Designing a nanobody against an FAD-binding FR-type domain-containing protein

This site poses a problem of mixed chemistry. Acidic, basic and neutral polar groups surround a small hydrophobic loop patch, and a binder must cover that patch while replacing the hydrogen bonds its neighbours make with water.

The target is an FAD-binding FR-type domain-containing protein: MSSVSHVSEPMTASPFHQATLARREMLTPGMVRLTFSGEGLANFRSTGIPDEYIRLFFPDPESGQLVLPTIDADGRWTFPEERHRVRYSTYTVRSFDAVNRELDIDLVVHEGGQASDWAMAAPIGEHIVINNPRGLYVPPADLRWQLLIADATGLPAVARILEQTPAGIFSDIFVELADEAHVQALPDHPGARVTWLTGSGNGITESKIGSLLANAPRAQDGGYLWVAGEKSAVRELREQAKSLPCFVDGRQKLVAYWSHSPTV

The starting nanobody is: QVQLVEYGGGSVQAGGYLRLSCVASGSNFIILSMGWYRQAPGKERELVASITSSGRTKYADSVKGRFTISRDNAKNTVYLQMNSLKPEDTAVYYCAATLISNFGQIYWGQGTQVTVSS

Backbone model:
């Protein structure tokens, strides 16, 4: 339901930007921050939406050539013929410092996968192509409280949501991490309550976030549910949310960021 | 929510120097970075120099070695020392800031005129 839909890009003068890797920093053993800069970011514009994401485009591993889709004025993608495969991965914009013209992306570290290998090994000064950002976090105007449920892939967006959340809004936050060593400091916020669920959702111990909504309902008014994580866990939470009046009528956004085993 | 006020503009002969300062004031803001842009008549506004709260700096190629940016984080103040000024440096100089809570927006000062005569 959530991860199969077509992706539309915001309308801009250019759909692609060349970013230059300026710095790499391990935040935890499970997460690396890449900082991009350069004149290729001159026209890059953040949407301001805290879960906004971009795509990093990588060369086709067989040919070594970078193959890009065509993105039309409506933001619709058209792929070239099969022999030239487009390779990309999706990441949250952790920050974009407009004055300093620097773009930060936080990536989960895992073995295998073109993006993670590139993030750990690419030399400083290496170029990569990115597209324009799009975000999905749109709480209602009467927001009073929010429930944020994520795993490591959603953690950068949770941090941005907190940075933008007014002090009077209450945030109940659950983040599942594979290892306690991957816990990181989140932005201070007087209305934030953070619960770390460590040691699960790691391919060894089953995820615990899929059942988080099973308990008594929350306040009826002013709520917003935001979920980012593994496809099966998101599906379970979506089913539970259907029976909760506080999360209907535009009061939810649940997105699968990845899956354990994509079906054919 | 934040105001930026520039000081130190003026007129000087080529080869001279000027020092600009910019003070950020307001409530409930945290500076991620500050910088200086300039705009000459008929041209687009361009970045001259920037500095992050941690002290990391960037400079336009046209000013490297002549201009120095520095900051006083306790006072939310940024300085631009401009040495060996050239007529091409003539422009309105604008203080700029990026706030943590709104990364994608640049907050601007009203600008100060710098004029370098040959």
């Amino acid at each position: 339901m959530s991860s199969v839909s077509h992706v539309s890009e915001p309308m801009t003068a250019s759909p692609f930007h060349q970013a230059t890797l300026a710095r790499r920093e391990m935040l935890t053993p499970g997460m690396v921050r890449l900082t991009f800069s350069g004149e290729g970011l001159a026209n890059f514009r953040s949407t301001g939406i805290p879960d906004e994401y971009i795509r990093l485009f990588f060369p086709d591993p067989e040919s070594g050539q970078l193959v890009l889709p065509t993105i039309d004025a409506d933001g619709r993608w058209t792929f070239p013929e099969e022999r030239h495969r487009v390779r990309y991965s999706t990441y949250t914009v952790r920050s974009f410092d407009a004055v300093n013209r620097e773009l930060d992306i936080d990536l989960v570290v895992h073995e295998g996968g073109q993006a993670s290998d590139w993030a750990m090994a690419a030399p400083i000064g290496e170029h990569i192509v990115i597209n324009n950002p799009r975000g999905l976090y749109v709480p209602p105007a009467d927001l009073r409280w929010q429930l944020l449920i994520a795993d490591a892939t959603g953690l950068p967006a949770v941090a941005r949501i907190l940075e933008q959340t007014p002090a009077g809004i209450f945030s109940d936050i659950f983040v599942e991490l594979a290892d306690e060593a991957h816990v990181q400091a989140l932005p201070d916020h007087p209305g934030a309550r953070v619960t770390w669920l460590t040691g699960s959702g790691n391919g060894i111990t089953e995820s615990k976030i899929g059942s988080l909504l099973a308990n008594a309902p929350r306040a009826q008014d002013g709520g917003y549910l935001w979920v980012a994580g593994e496809k099966s866990a998101v599906r379970e939470l979506r089913e539970q949310a259907k029976s909760l009046p506080c999360f209907v009528d535009g009061r939810q956004k649940l997105v699968a960021y990845w899956s354990h085993s994509p079906t054919v | 929510q934040v105001q930026l006020v520039e000081y130190g503009g003026g007129s000087v002969q080529a080869g001279g120097y000027l020092r600009l300062s910019c003070v950020a004031s307001g409530s409930n803001f945290i500076i991620l970075s500050m910088g200086w842009y300039r705009q000459a008549p008929g041209k687009e506004r361009e970045l001259v120099a920037s500095i992050t709260s941690s002290g990391r700096t960037k400079y336009a190629d046209s000013v490297k070695g002549r201009f120095t940016i520095s900051r006083d984080n306790a006072k939310n103040t940024v300085y631009l020392q401009m040495n060996s000024l050239k007529p091409e440096d003539t422009a309105v100089y604008y203080c700029a800031a990026t706030l943590i809570s709104n990364f994608g927006q640049i907050y601007w000062g009203q600008g100060t005129q710098v004029t370098v005569s040959s």

All structures and outcomes here are computed, not measured, and real binding may differ. Residues are numbered sequentially along each chain, not by an antibody scheme.

Design 1. Problem: The binder's T98, in CDR3, rests against target D97 and V99, hydrogen bonding to D97 and the V99 backbone. Does T98N leave affinity intact? Solution: No, predicted affinity drops sharply. No reliable complex emerges, which suggests that the starting design depends on how threonine fits here.

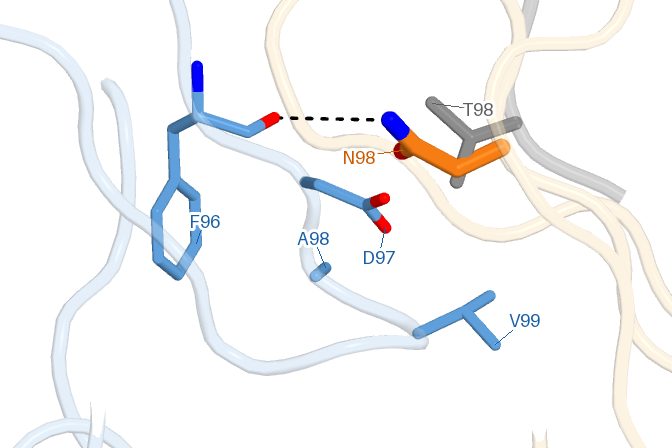
T98N near target D97 and V99, with the old side chain gray, the new one orange and target residues blue. Here and below, any dashes link polar atoms that lie close in one sampled model; a bond that most other predictions lack is treated as absent in the text.

Design 2. Problem: The binder's S33, in CDR1, hydrogen bonds to target D97. What happens to binding in the S33N variant? Solution: It is predicted to fall steeply. The binder cannot be placed with confidence; perhaps the longer amide does not fit where the small hydroxyl does.

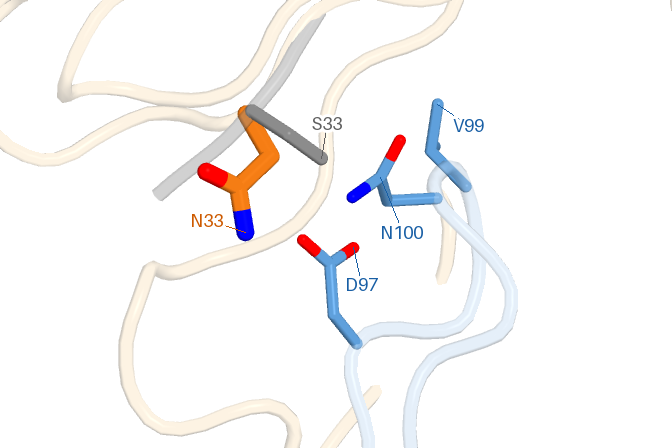
S33N, overlaid on the earlier pose, near target D97, V99 and N100.

Design 3. Problem: Binder T98 bonds to target D97 and V99, while G104 in CDR3 only grazes target S46, F96 and A98. Which better describes the T98L, G104M variant: a stronger binder than the running best, or a weaker one? Solution: A far weaker one, by prediction, with no dependable pose. Leucine cannot make threonine's side-chain hydrogen bonds, but methionine may share the blame.

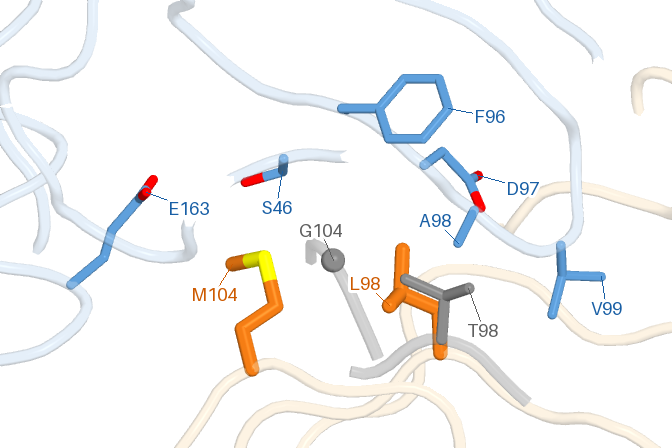
T98L and G104M, overlaid on the earlier pose, near target S46, F96, D97 and V99.

Design 4. Problem: The binder's F103, in CDR3, lies against target S95 and F96 and bonds backbone to backbone with A98; its neighbour G104 makes little contact. Is the F103Y, G104Q variant stronger or weaker than the running best? Solution: Stronger, as modelled, and both mutations carry forward. Y103 loses the backbone bond but keeps the packing, reaches target R160 and hydrogen bonds to E163. Binder Q104 meets target T47. Either polar addition could explain the gain.

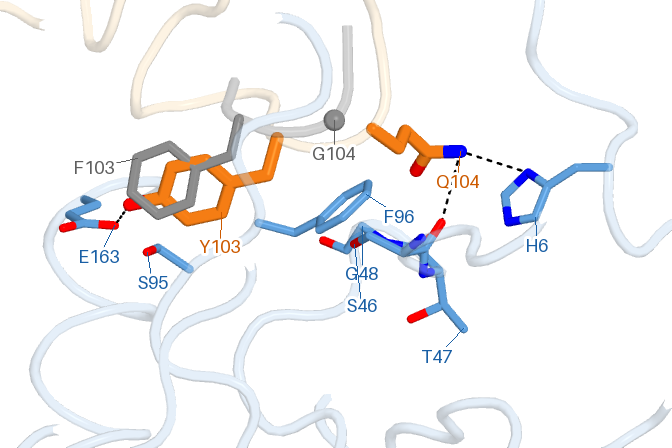
F103Y and G104Q near target T47, S95, F96 and E163.

Design 5. Problem: Binder Y103 now touches target S95, F96, R160 and E163. How would you characterise the outcome of Y103Q? Solution: Improved predicted binding, making this the running best. Q103 hydrogen bonds to target R160 and the F96 backbone. A flexible amide that both donates and accepts hydrogen bonds seems to suit this spot better than a ring.

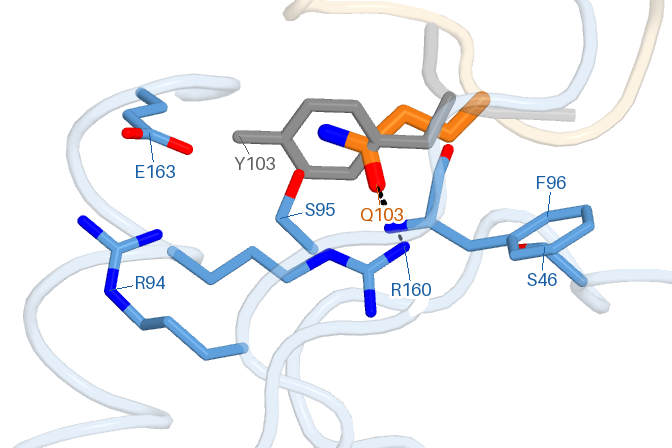
Y103Q near target S95, F96, R160 and E163.

Design 6. Problem: Binder T98 now bonds to target D97 and the A98 and V99 backbones, while S101 in CDR3 brushes target Q164. Does T98N with S101R leave affinity intact? Solution: No, computed affinity drops greatly. Of those bonds, N98 keeps only the one to A98. R101 leans on target Q164, and binder K58 stops packing against target N100. The missing bonds may matter, as may the added charge.

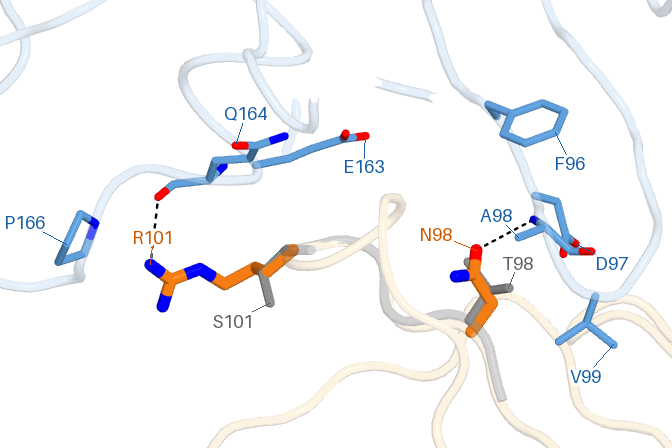
T98N and S101R near target D97, A98, V99 and Q164.

Design 7. Problem: Binder T98 holds target D97 through V99, and binder Q104 rests on target T47. What happens to binding with T98N and Q104G? Solution: It is expected to go far down. N98 again bonds only to the target's A98 backbone, G104 scarcely reaches target S46, and binder Q103 loses its bond to target R160. These losses probably add up.

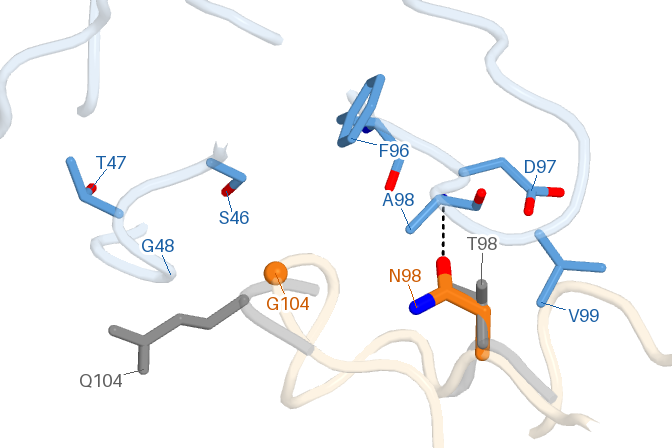
T98N and Q104G near target S46, T47, D97 and A98.

Design 8. Problem: The binder's L32, in CDR1, sits against target D97, and its Q104 against target T47. Which better describes the L32K, Q104G variant: stronger or weaker? Solution: Neither; it is predicted to bind about equally, so the running best stands. K32 stays against D97 and bonds to target S95, while binder Q103 gains bonds to target E163 and Q164. These gains may offset the losses, which include the T47 contact and binder T98's hold on D97.

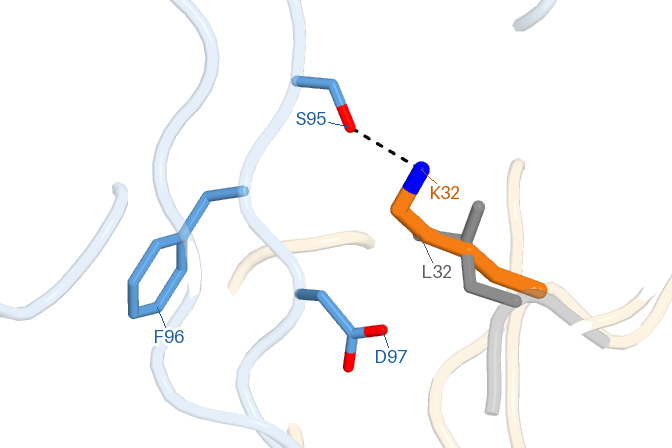
L32K near target S95, F96 and D97.

Design 9. Problem: Binder S33 hydrogen bonds to target D97, and S50 in CDR2 to target N100. Is the S33P, S50T variant stronger or weaker than the running best? Solution: Much weaker in the prediction, which finds no trustworthy complex. Proline removes a hydroxyl and constrains the backbone, a plausible cause, though threonine's extra methyl could also interfere.

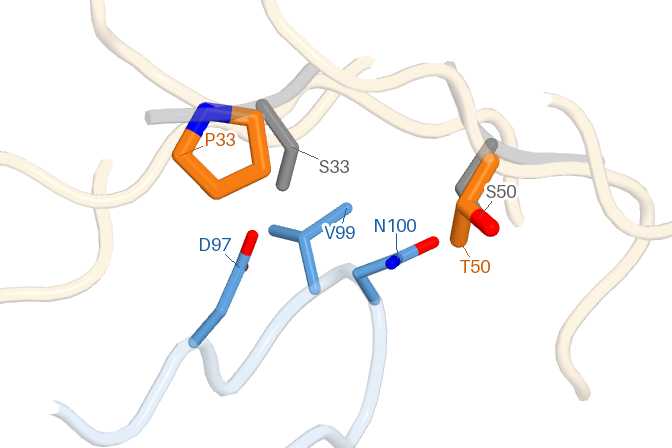
S33P and S50T, overlaid on the earlier pose, near target D97, V99 and N100.

Design 10. Problem: Binder T98 bonds to target D97, A98 and V99, and binder Q103 to target F96 and R160. How would you characterise T98S with Q103P? Solution: Impaired binding, as computed. S98 keeps the bonds to D97 and A98, but P103 only skims the surface. Losing the glutamine's bonds is a likely cost, though the two mutations are not separated.

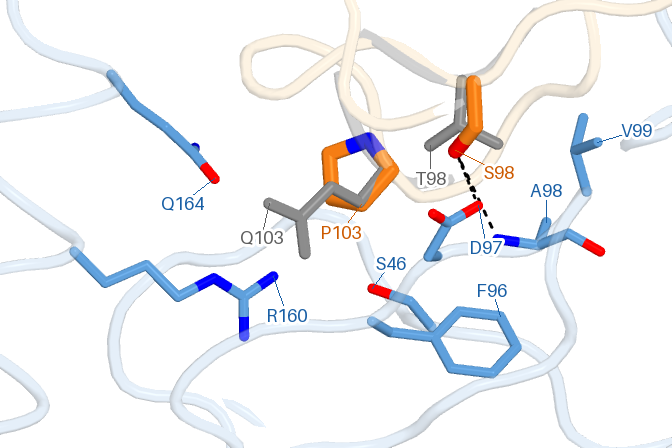
T98S and Q103P near target F96, D97, A98 and R160.

Design 11. Problem: The binder's T52, in CDR2, lightly contacts target D97 and N100, while I106 in CDR3 covers target A98 and V99. Does T52I with I106L leave affinity intact? Solution: No, modelled affinity falls a long way. Both new residues keep similar contacts, which leaves the drop largely unexplained. Elsewhere, binder K58 loses packing against target N100 and E102, and binder T98 against target V99, hinting at a shifted fit.

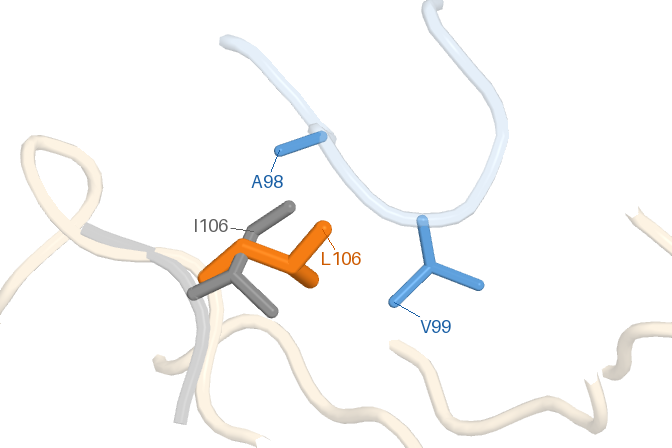
I106L near target A98 and V99.

Design 12. Problem: In CDR3, binder I100 rests on target E163, and binder S101 hardly meets target Q164. What happens to binding with I100H and S101I? Solution: It is predicted to decline severely. H100 still meets E163 and I101 lies against Q164, while binder T98 loses its bond to the target's A98 backbone. These modest changes do not explain so large a loss.

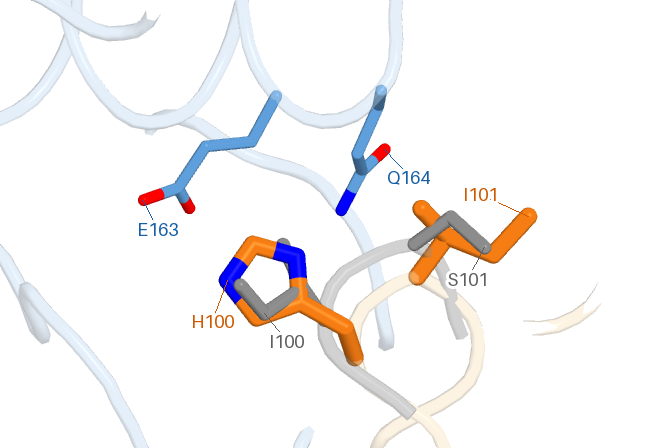
I100H and S101I near target E163 and Q164.

Design 13. Problem: The binder's R56, in CDR2, forms a salt bridge with target E102 and lies against target R23 despite their like charges. Binder I100 touches target E163. Which better describes the R56K, I100V variant: stronger or weaker? Solution: Far weaker, as modelled. V100 still touches E163, but K56 loses the bridge and the packing while staying near R23. Binder K58 and T98 also lose some packing. Uncompensated repulsion may contribute, although valine cannot be cleared.

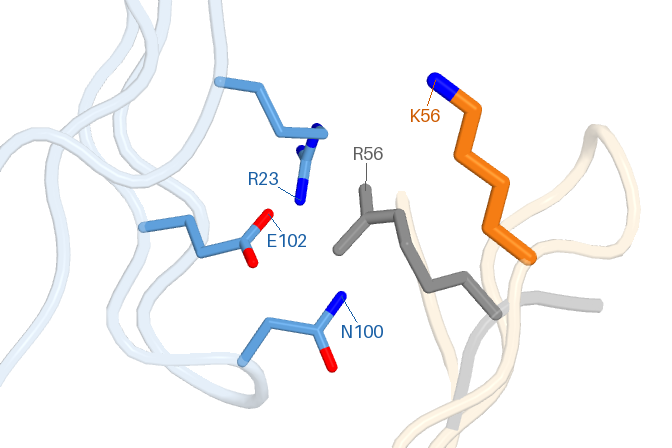
R56K near target R23, N100 and E102.

Design 14. Problem: Binder L32 and T98 both touch target D97, with T98 bonding to it and to the A98 and V99 backbones. Is the L32K, T98N variant stronger or weaker than the running best? Solution: Stronger, by prediction, and both mutations are kept. K32 bonds to target S95 and lies against D97, while N98 meets D97 and V99 without hydrogen bonds. Binder Q103 trades target R160 for E163 and Q164, binder Q104 adds target S46, and binder K58 loses some packing. A positive lysine beside D97 may make threonine's bonds dispensable, which would fit both design 8 and asparagine's poor showing alongside L32.

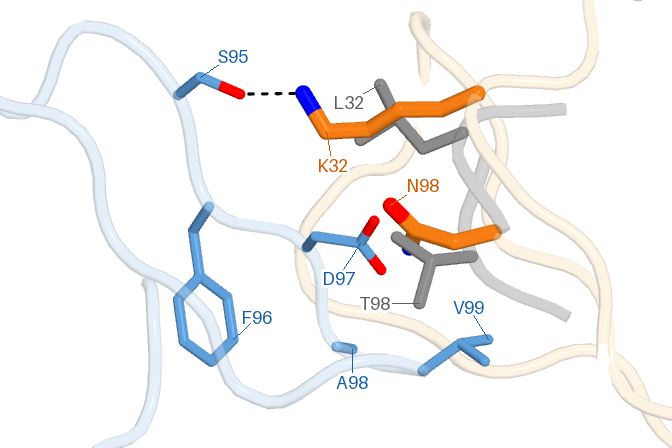
L32K and T98N near target S95, D97 and V99.

Design 15. Problem: The binder's G35, in CDR1, just reaches target V99, and its R56 engages target R23 and E102. How would you characterise G35I with R56W? Solution: Heavily impaired predicted binding, with no convincing pose. Tryptophan cannot form the salt bridge, and isoleucine may crowd the space glycine leaves; either could be responsible.

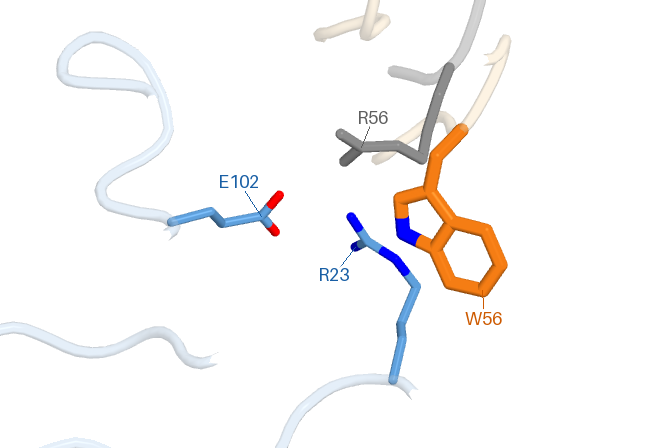
R56W near target R23 and E102.

The overall best is design 14, which carries L32K, T98N, F103Q and G104Q. It has a confidently modelled interface and is predicted to bind far better than the start.

Its sequence is: QVQLVEYGGGSVQAGGYLRLSCVASGSNFIIKSMGWYRQAPGKERELVASITSSGRTKYADSVKGRFTISRDNAKNTVYLQMNSLKPEDTAVYYCAANLISNQQQIYWGQGTQVTVSS

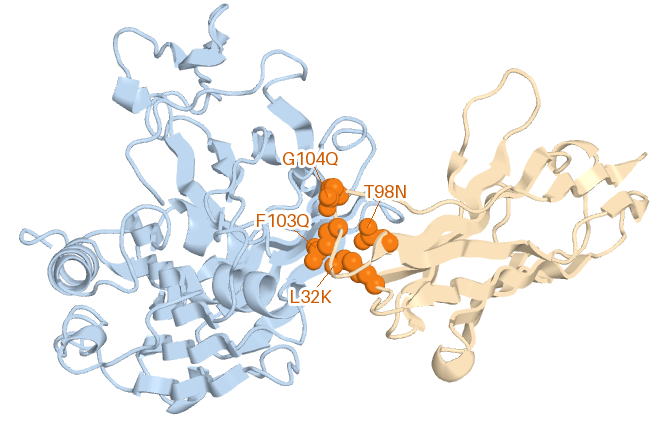
The final complex, with the target pale blue, the binder pale orange and side chains that differ from the start as orange spheres.

What does this target want from a binder? The predictions favor polar side chains around the target stretch from S95 to E102. On the binder, that means lysine at 32 and serine at 33 beside target D97, serine at 50 for target N100, and arginine at 56 and lysine at 58 for target E102. Binder Y37, in the framework, bonds to the target's V99 backbone, while isoleucines at 100 and 106 cover target E163 and the A98 and V99 patch respectively.

Glutamine at binder 103 is the only gain isolated by a single mutation; glutamine at 104 adds contact with target S46 through G48. At binder 98, the predictions favor threonine when 32 is leucine, and asparagine only together with K32. They disfavor asparagine at 33 and, on the less certain evidence of paired mutations, proline at 33 or 103, added bulk at 35 or 52, and replacing the binder's R56, I100 or I106, even with close chemical relatives.